# A nanobody against Reinekea 8-oxo-dGTP diphosphatase

Target, 8-oxo-dGTP diphosphatase from Reinekea: MALPAYDVTAAVIERDNKVFCARRAAHKDLAGFWEFPGGKIEPSESFVGCLQRELKEELGIEAKVEKYLMTTTHQYPDKLIRLYVYRVAWLTGELTCSDHDETCWLPVARLRELKWAPADLPILDYLASDSRTTK

Starting nanobody (both chains numbered sequentially): QVQLVESGGGLVQAGGSLRLSCAASGSFDKIPLMGWYRQAPGKQREVVATSTDSGEIVYADSVKGRFTISRDNDKNTVDLQMNNLKPEDTADYYCRAVVLLEDGDPAPYWGQGTQVTVSS

Computed backbone of the complex, before any changes:
Amino acid sequence: MALPAYDVTAAVIERDNKVFCARRAAHKDLAGFWEFPGGKIEPSESFVGCLQRELKEELGIEAKVEKYLMTTTHQYPDKLIRLYVYRVAWLTGELTCSDHDETCWLPVARLRELKWAPADLPILDYLASDSRTTK
Amino acid sequence: QVQLVESGGGLVQAGGSLRLSCAASGSFDKIPLMGWYRQAPGKQREVVATSTDSGEIVYADSVKGRFTISRDNDKNTVDLQMNNLKPEDTADYYCRAVVLLEDGDPAPYWGQGTQVTVSS
């Protein structure tokens, strides 16, 4: 049986040597798990356009995608996630969360204190190996 | 402009082998993801195997142990070695790549497809 597969974007937002983290709200799959915000890419939608749209919809912020960081794939029992990760600059907007019930800013060294969605864990490994984000 | 060109399909006897190749050309920075999909008549297109630019590989359960994906980041190619082929592997095989353009968004591209027919 073919496993459904999704292209999903995620944002690493950095400020003052810390990374923005968001916890999935109770109405979402994996409620209570932390993630880098983003969402599924829709038909005819660019990856950058998707991420900017999702950040505005979910967090109420205007953002600029600055740089592609990495791609990782994760196989859940019922689906395959292909996660495309970007560095994003927060331009304007006051945080208004619709899909997340808690947020925080943590230095890379403390990210593993949170309970992360399994698909997002490789991002933590990537950030730990990138000397720019650990300083 | 990005193009994906597939080769290597054809007719093969059950138990045989084929090697598919896909080459990406055009103006781009890098290719975060390359892989192979297939579509049999009357079925949905399904993932066969994918490889990220960091070397993460995923196979569909139906092909594990028989198919091997390999990627050459210098030549921007992805190959699919298909061994111990079965009639149920008969399909159009498509290369897919997610490409990071030098001045724009990353975007998915598809090849034109190459037919694989496995006779019993």
């Amino acid at each position: 049986m073919a496993l459904p597969a999704y292209d999903v974007t995620a944002a690493v937002i950095e400020r003052d040597n810390k990374v923005f983290c968001a916890r999935r709200a109770a109405h979402k799959d994996l409620a209570g798990f932390w993630e880098f915000p983003g969402g599924k890419i829709e038909p005819s939608e660019s990856f950058v356009g998707c991420l900017q749209r999702e950040l505005k919809e979910e967090l109420g912020i205007e953002a600029k995608v600055e740089k592609y960081l990495m791609t990782t794939t994760h196989q859940y029992p019922d689906k395959l996630i292909r996660l495309y990760v970007y560095r994003v600059a927060w331009l304007t907007g006051e945080l208004t969360c619709s899909d997340h019930d808690e947020t925080c800013w943590l230095p890379v060294a403390r990210l593993r204190e949170l309970k992360w969605a399994p698909a997002d864990l490789p991002i933590l490994d990537y950030l730990a190996s990138d000397s720019r984000t650990t300083k | 402009q990005v193009q994906l060109v597939e080769s290597g399909g054809g007719l093969v006897q059950a138990g045989g082998s084929l090697r598919l190749s896909c080459a990406a050309s055009g103006s781009f920075d890098k290719i975060p993801l390359m892989g192979w999909y297939r579509q049999a008549p009357g079925k949905q297109r399904e993932v066969v195997a994918t490889s990220t630019d960091s070397g993460e590989i995923v196979y569909a359960d139906s092909v594990k142990g028989r198919f091997t994906i390999s990627r050459d980041n210098d030549k921007n190619t992805v190959d699919l070695q298909m061994n111990n082929l079965k009639p149920e592997d008969t399909a159009d095989y498509y290369c897919r790549a997610v490409v990071l353009l030098e001045d724009g968004d990353p975007a998915p591209y598809w090849g034109q497809g190459t037919q694989v027919t496995v006779s019993s």

All structures and effects on binding here are computed with a model, not measured.

## CDR1 and CDR2 at the target's strands

Step 1 is P32->V/E56->S. The binder's P32, in CDR1, rests against target Y68, while E56, in CDR2, hydrogen-bonds to target T72 and the backbone of T73. The model suggests that the pair leaves affinity for the target far higher than before, and this design becomes the incumbent.

V32 still meets Y68. S56 keeps the glutamate's hydrogen bonds and adds one to the T73 side chain. Nearby, binder T52 and D53 gain hydrogen bonds to the target's T71 backbone and Y68, respectively, although a salt bridge from binder R96 to target D7 is among the contacts lost. A shorter side chain may let CDR2 settle closer to the strand, but this step alone cannot divide the credit.

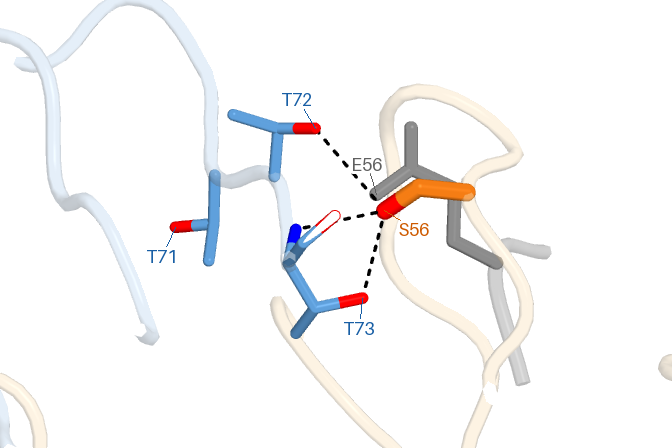
E56->S beside target T71, T72 and T73, with the old side chain gray, the new one orange and target residues blue. These views use one predicted model apiece and draw its polar contacts as dashes; only those that persist from model to model count as bonds in the text.

Step 2 is V58->A, at a CDR2 valine that leans on target L80. With this swap, the predicted affinity of the binder falls, and V58 stays. Alanine only grazes target T73, Q75 and L80, probably because a methyl group is too short to cover the leucine. The R96 salt bridge returns, but the design is still worse overall.

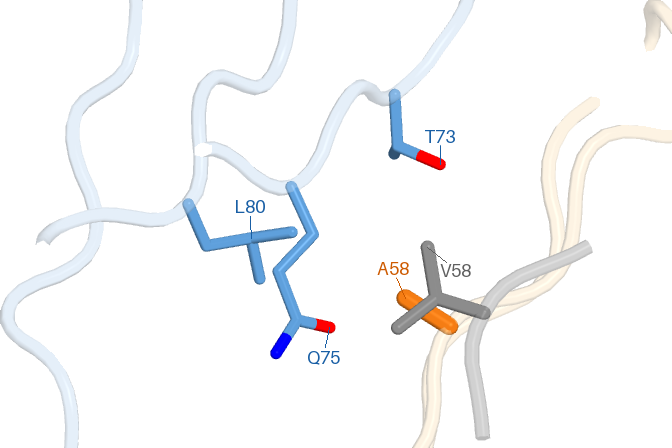
V58->A with target T73, Q75 and L80.

## CDR3 near the target's helix

Step 3 is D103->P, at a CDR3 aspartate that just brushes target V48. Introduce the proline and what you get is a predicted decline in binding, so the swap is dropped. P103 has no lasting contact with the target. So small a change in contacts explains little; proline may restrict the backbone in a way that hinders the loop.

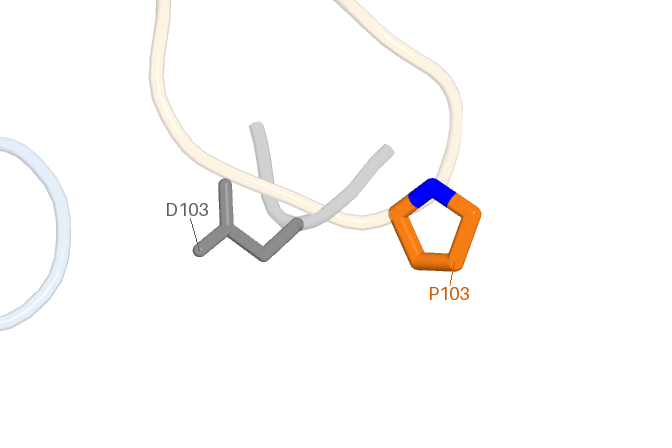
D103->P, with no target residue near enough to be drawn.

Step 4 is P106->K. This CDR3 proline lies against target F47, on a helix, and Y84, on a strand. With the lysine in place, modelled binding falls sharply, and the incumbent stands. The model cannot place the binder reliably, so there are no new contacts to read. A charged amine is plausibly costly to bury among these aromatic rings.

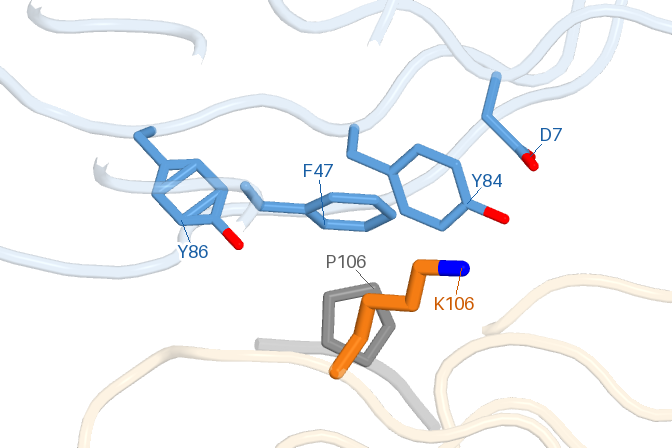
P106->K with target D7, F47, Y84 and Y86.

## CDR1 at target Y68

Step 5 is V32->P, restoring the starting residue where valine touches target Y68. With this swap, the predicted hold of the binder tightens, giving a new incumbent. P32 contacts both Y68 and Y84, and its ring likely suits the tyrosine faces while steadying CDR1. The incumbent now differs from the start only by E56->S, so the gain in step 1 belongs to the serine.

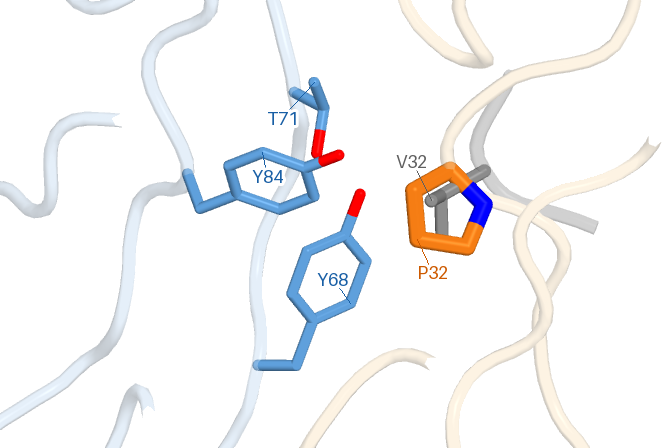
V32->P with target Y68, T71 and Y84.

## CDR2 along target T71 to T73

Step 6 is S56->Y/I57->T. Binder S56 hydrogen-bonds to target T72 and the T73 backbone, while I57 only skims T73. Modeling suggests that, upon these swaps, the binder loses much of its affinity, and neither is kept. No dependable binding geometry emerges. Tyrosine may be too bulky so close to the strand, though the threonine could also contribute.

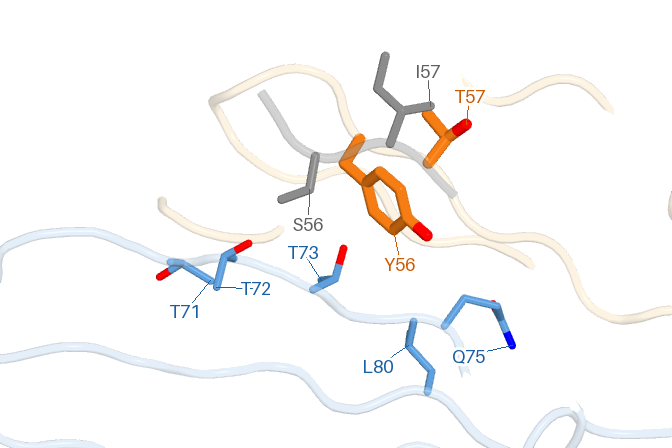
S56->Y/I57->T with target T71, T72, T73, Q75 and L80.

Step 7 is D53->S/S56->N. Binder D53 lies against target Y68 and hydrogen-bonds to it and to the T71 backbone, while S56 bonds to T72 and T73. The model suggests that the pair leaves affinity far lower than before, so the incumbent is unchanged. The binder's position becomes uncertain. Both new residues can form hydrogen bonds, which suggests that reach and geometry matter here as well as polarity, but the two effects cannot be separated.

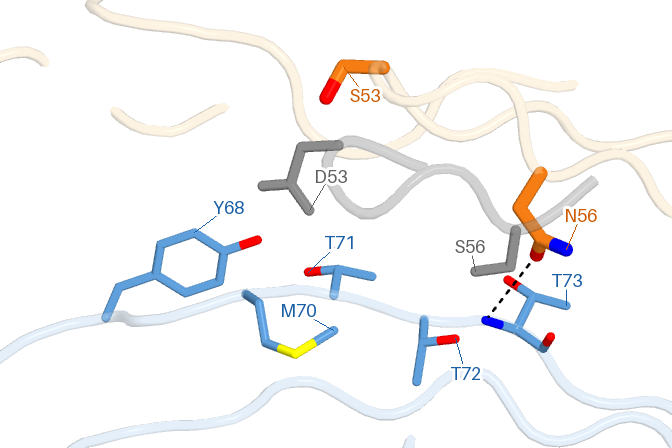
D53->S/S56->N with target Y68, M70, T71, T72 and T73.

Step 8 is S56->R alone, replacing the same hydroxyl beside target T72 and T73. With arginine, the computed affinity drops steeply, and S56 stays. Again the model finds no convincing arrangement. Every design with a larger residue at 56, whether glutamate, tyrosine, asparagine or arginine, fares worse than its serine counterpart. The simplest inference is that this spot favors a small side chain.

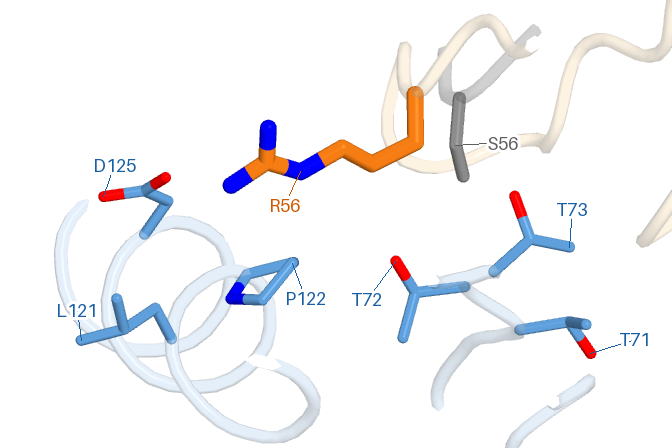
S56->R with target T71, T72, T73, L121, P122 and D125.

## The aromatic patch and CDR2

Step 9 is I57->T/P106->F. Binder I57 makes glancing contact with target T73, and P106 sits against F47 and Y84. Introduce both and what you get is a large predicted decline in binding, so both are discarded. The complex is too uncertain to interpret. A rigid phenyl ring may not fit where proline does, but I57->T, also present in step 6, could be responsible.

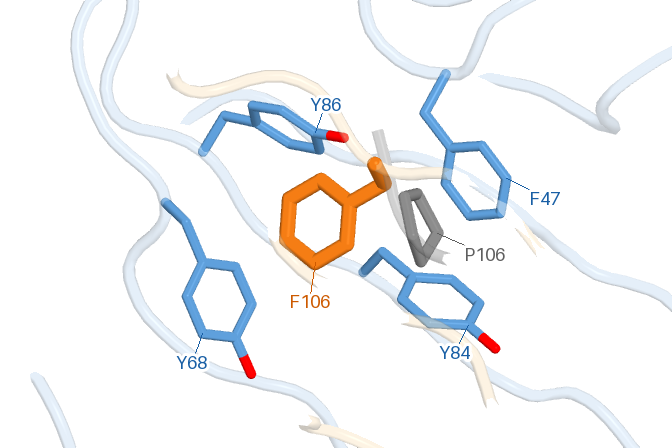
P106->F with target F47, Y68, Y84 and Y86.

Step 10 is P106->L, again at the proline facing target F47 and Y84. With leucine in place, predicted binding stays about level, and the incumbent keeps P106. L106 reaches target Y68 and Y86 as well as F47 and Y84. Contacts shift elsewhere too: binder L33 and Y37 engage target R82, while binder P32 loses Y84. The patch appears to accept a moderately sized aliphatic residue, with gains and losses perhaps cancelling.

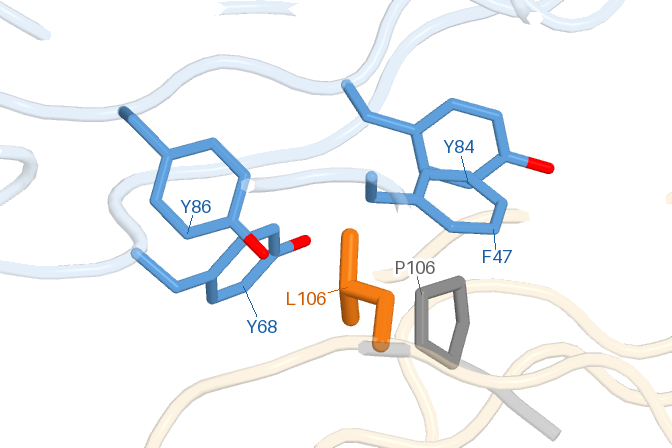
P106->L with target F47, Y68, Y84 and Y86.

Step 11 is S54->Q/V58->I, both in CDR2. S54 touches target M70 and hydrogen-bonds to the T71 backbone, and V58 covers L80. With these swaps, the modelled hold loosens greatly, and neither is carried forward. The binder has no well-defined placement. Glutamine might disturb the approach to the strand, or isoleucine might crowd L80; the result does not say which.

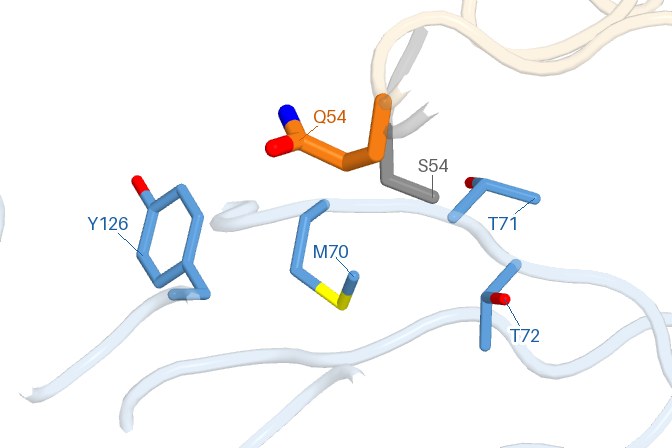
S54->Q with target M70, T71, T72 and Y126.

## CDR3 and neighboring CDR1

Step 12 is L33->G/D105->S. L33, in CDR1, lightly touches target R82. D105, in CDR3, sits against target S46 and hydrogen-bonds to the backbone of F47 and V48. Modeling suggests that the binder loses a great deal of affinity, so the incumbent stands.

The model gives no trustworthy complex. Aspartate is well suited to the exposed backbone NH groups at the start of a helix, and serine may replace it poorly. Glycine could also make CDR1 too flexible, and neither swap is tested alone.

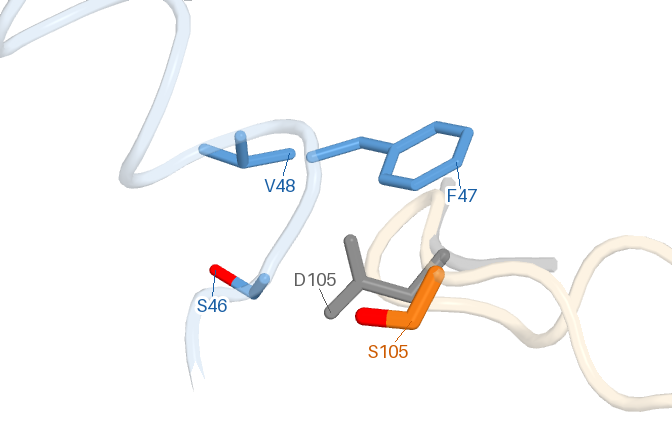
D105->S with target S46, F47 and V48.

Step 13 is P108->A, at a CDR3 proline with no persistent target contact in the incumbent. The model suggests that alanine leaves affinity lower than before, and P108 stays. A108 also stays clear of the target, and binder D105 even gains contact with target F47. The contacts do not explain the decline; the proline may help hold the loop's shape.

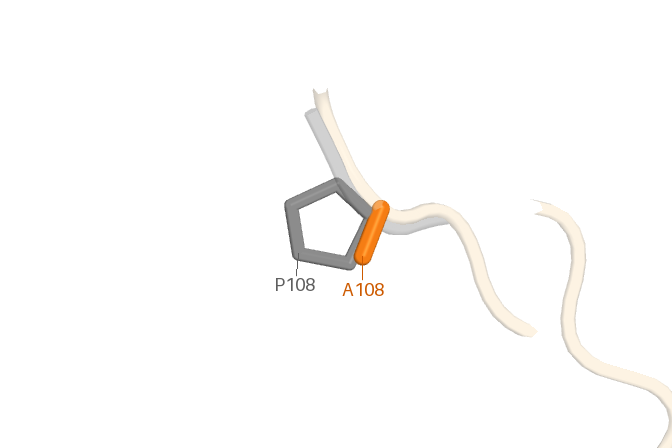
P108->A, with no target residue within drawing range.

Step 14 is G104->L, at a CDR3 glycine whose backbone hydrogen-bonds to target Y86. With leucine, the predicted affinity rises, and this design becomes the incumbent. The backbone bond survives, and the new side chain nestles against target V48, V65, E66 and K67. Binder D105 also closes on V48, and L33 on R82. Leucine probably buries nonpolar surface between helix and strand that glycine leaves exposed.

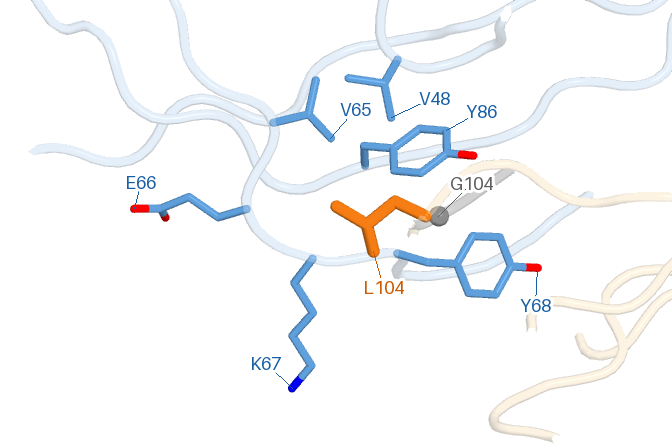
G104->L with target V48, V65, E66, K67, Y68 and Y86.

## CDR2 beside target M70

Step 15 is S54->F, at the serine that hydrogen-bonds to the target's T71 backbone. Introduce phenylalanine and what you get is no clear shift in predicted binding, so S54 is retained. F54 loses that bond but lies against target M70, P122, D125 and Y126, apparently an even trade. Room for a ring here suggests that bulk at 54 alone does not explain step 11.

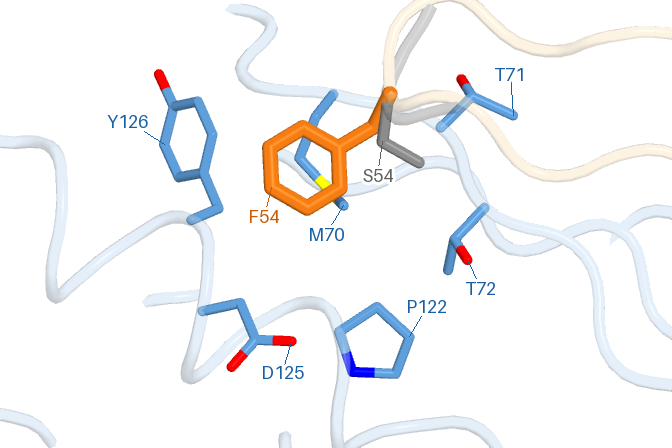
S54->F with target M70, T71, T72, P122, D125 and Y126.

## What the target wants

The best design overall comes from step 14 and differs from the start by E56->S/G104->L. It is predicted to bind far better than the starting nanobody, and the model is confident of its interface.

Final nanobody: QVQLVESGGGLVQAGGSLRLSCAASGSFDKIPLMGWYRQAPGKQREVVATSTDSGSIVYADSVKGRFTISRDNDKNTVDLQMNNLKPEDTADYYCRAVVLLEDLDPAPYWGQGTQVTVSS

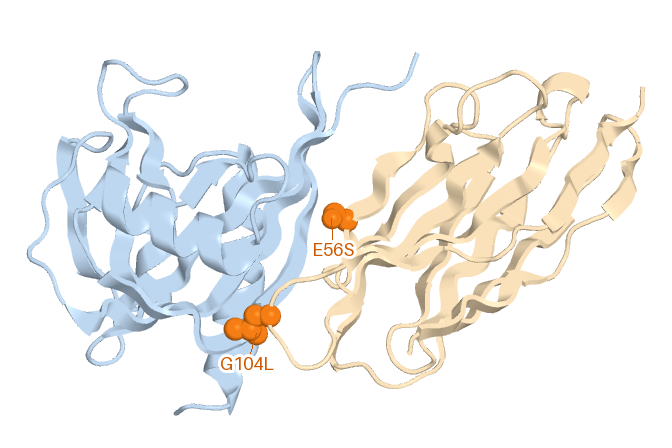
The whole final complex, with the target pale blue, the binder pale orange and side chains that differ from the start as orange spheres.

Along target T71 to T73, the predictions favor short polar residues in CDR2. Serine at binder 56 brings the largest gain, with T52, D53 and S54 supplying further hydrogen bonds, although 54 also tolerates phenylalanine. Beside them, target L80 is better covered by valine than alanine at binder 58.

On the aromatic surface of target F47, Y68, Y84 and Y86, they favor compact nonpolar side chains: proline over valine at binder 32, and proline or leucine at 106. Binder K30 and L100 also rest on Y68. Near target V48 and V65, leucine at 104 improves on glycine, while D105 bonds to the helix backbone.

The predictions argue against large residues at binder 56, lysine at 106, proline at 103 and alanine at 108; those last two show that a position can matter with little or no target contact. Swaps at 33, 53, 57 and 105 appear only in pairs that fare much worse, so they call for caution, but their individual effects remain unknown.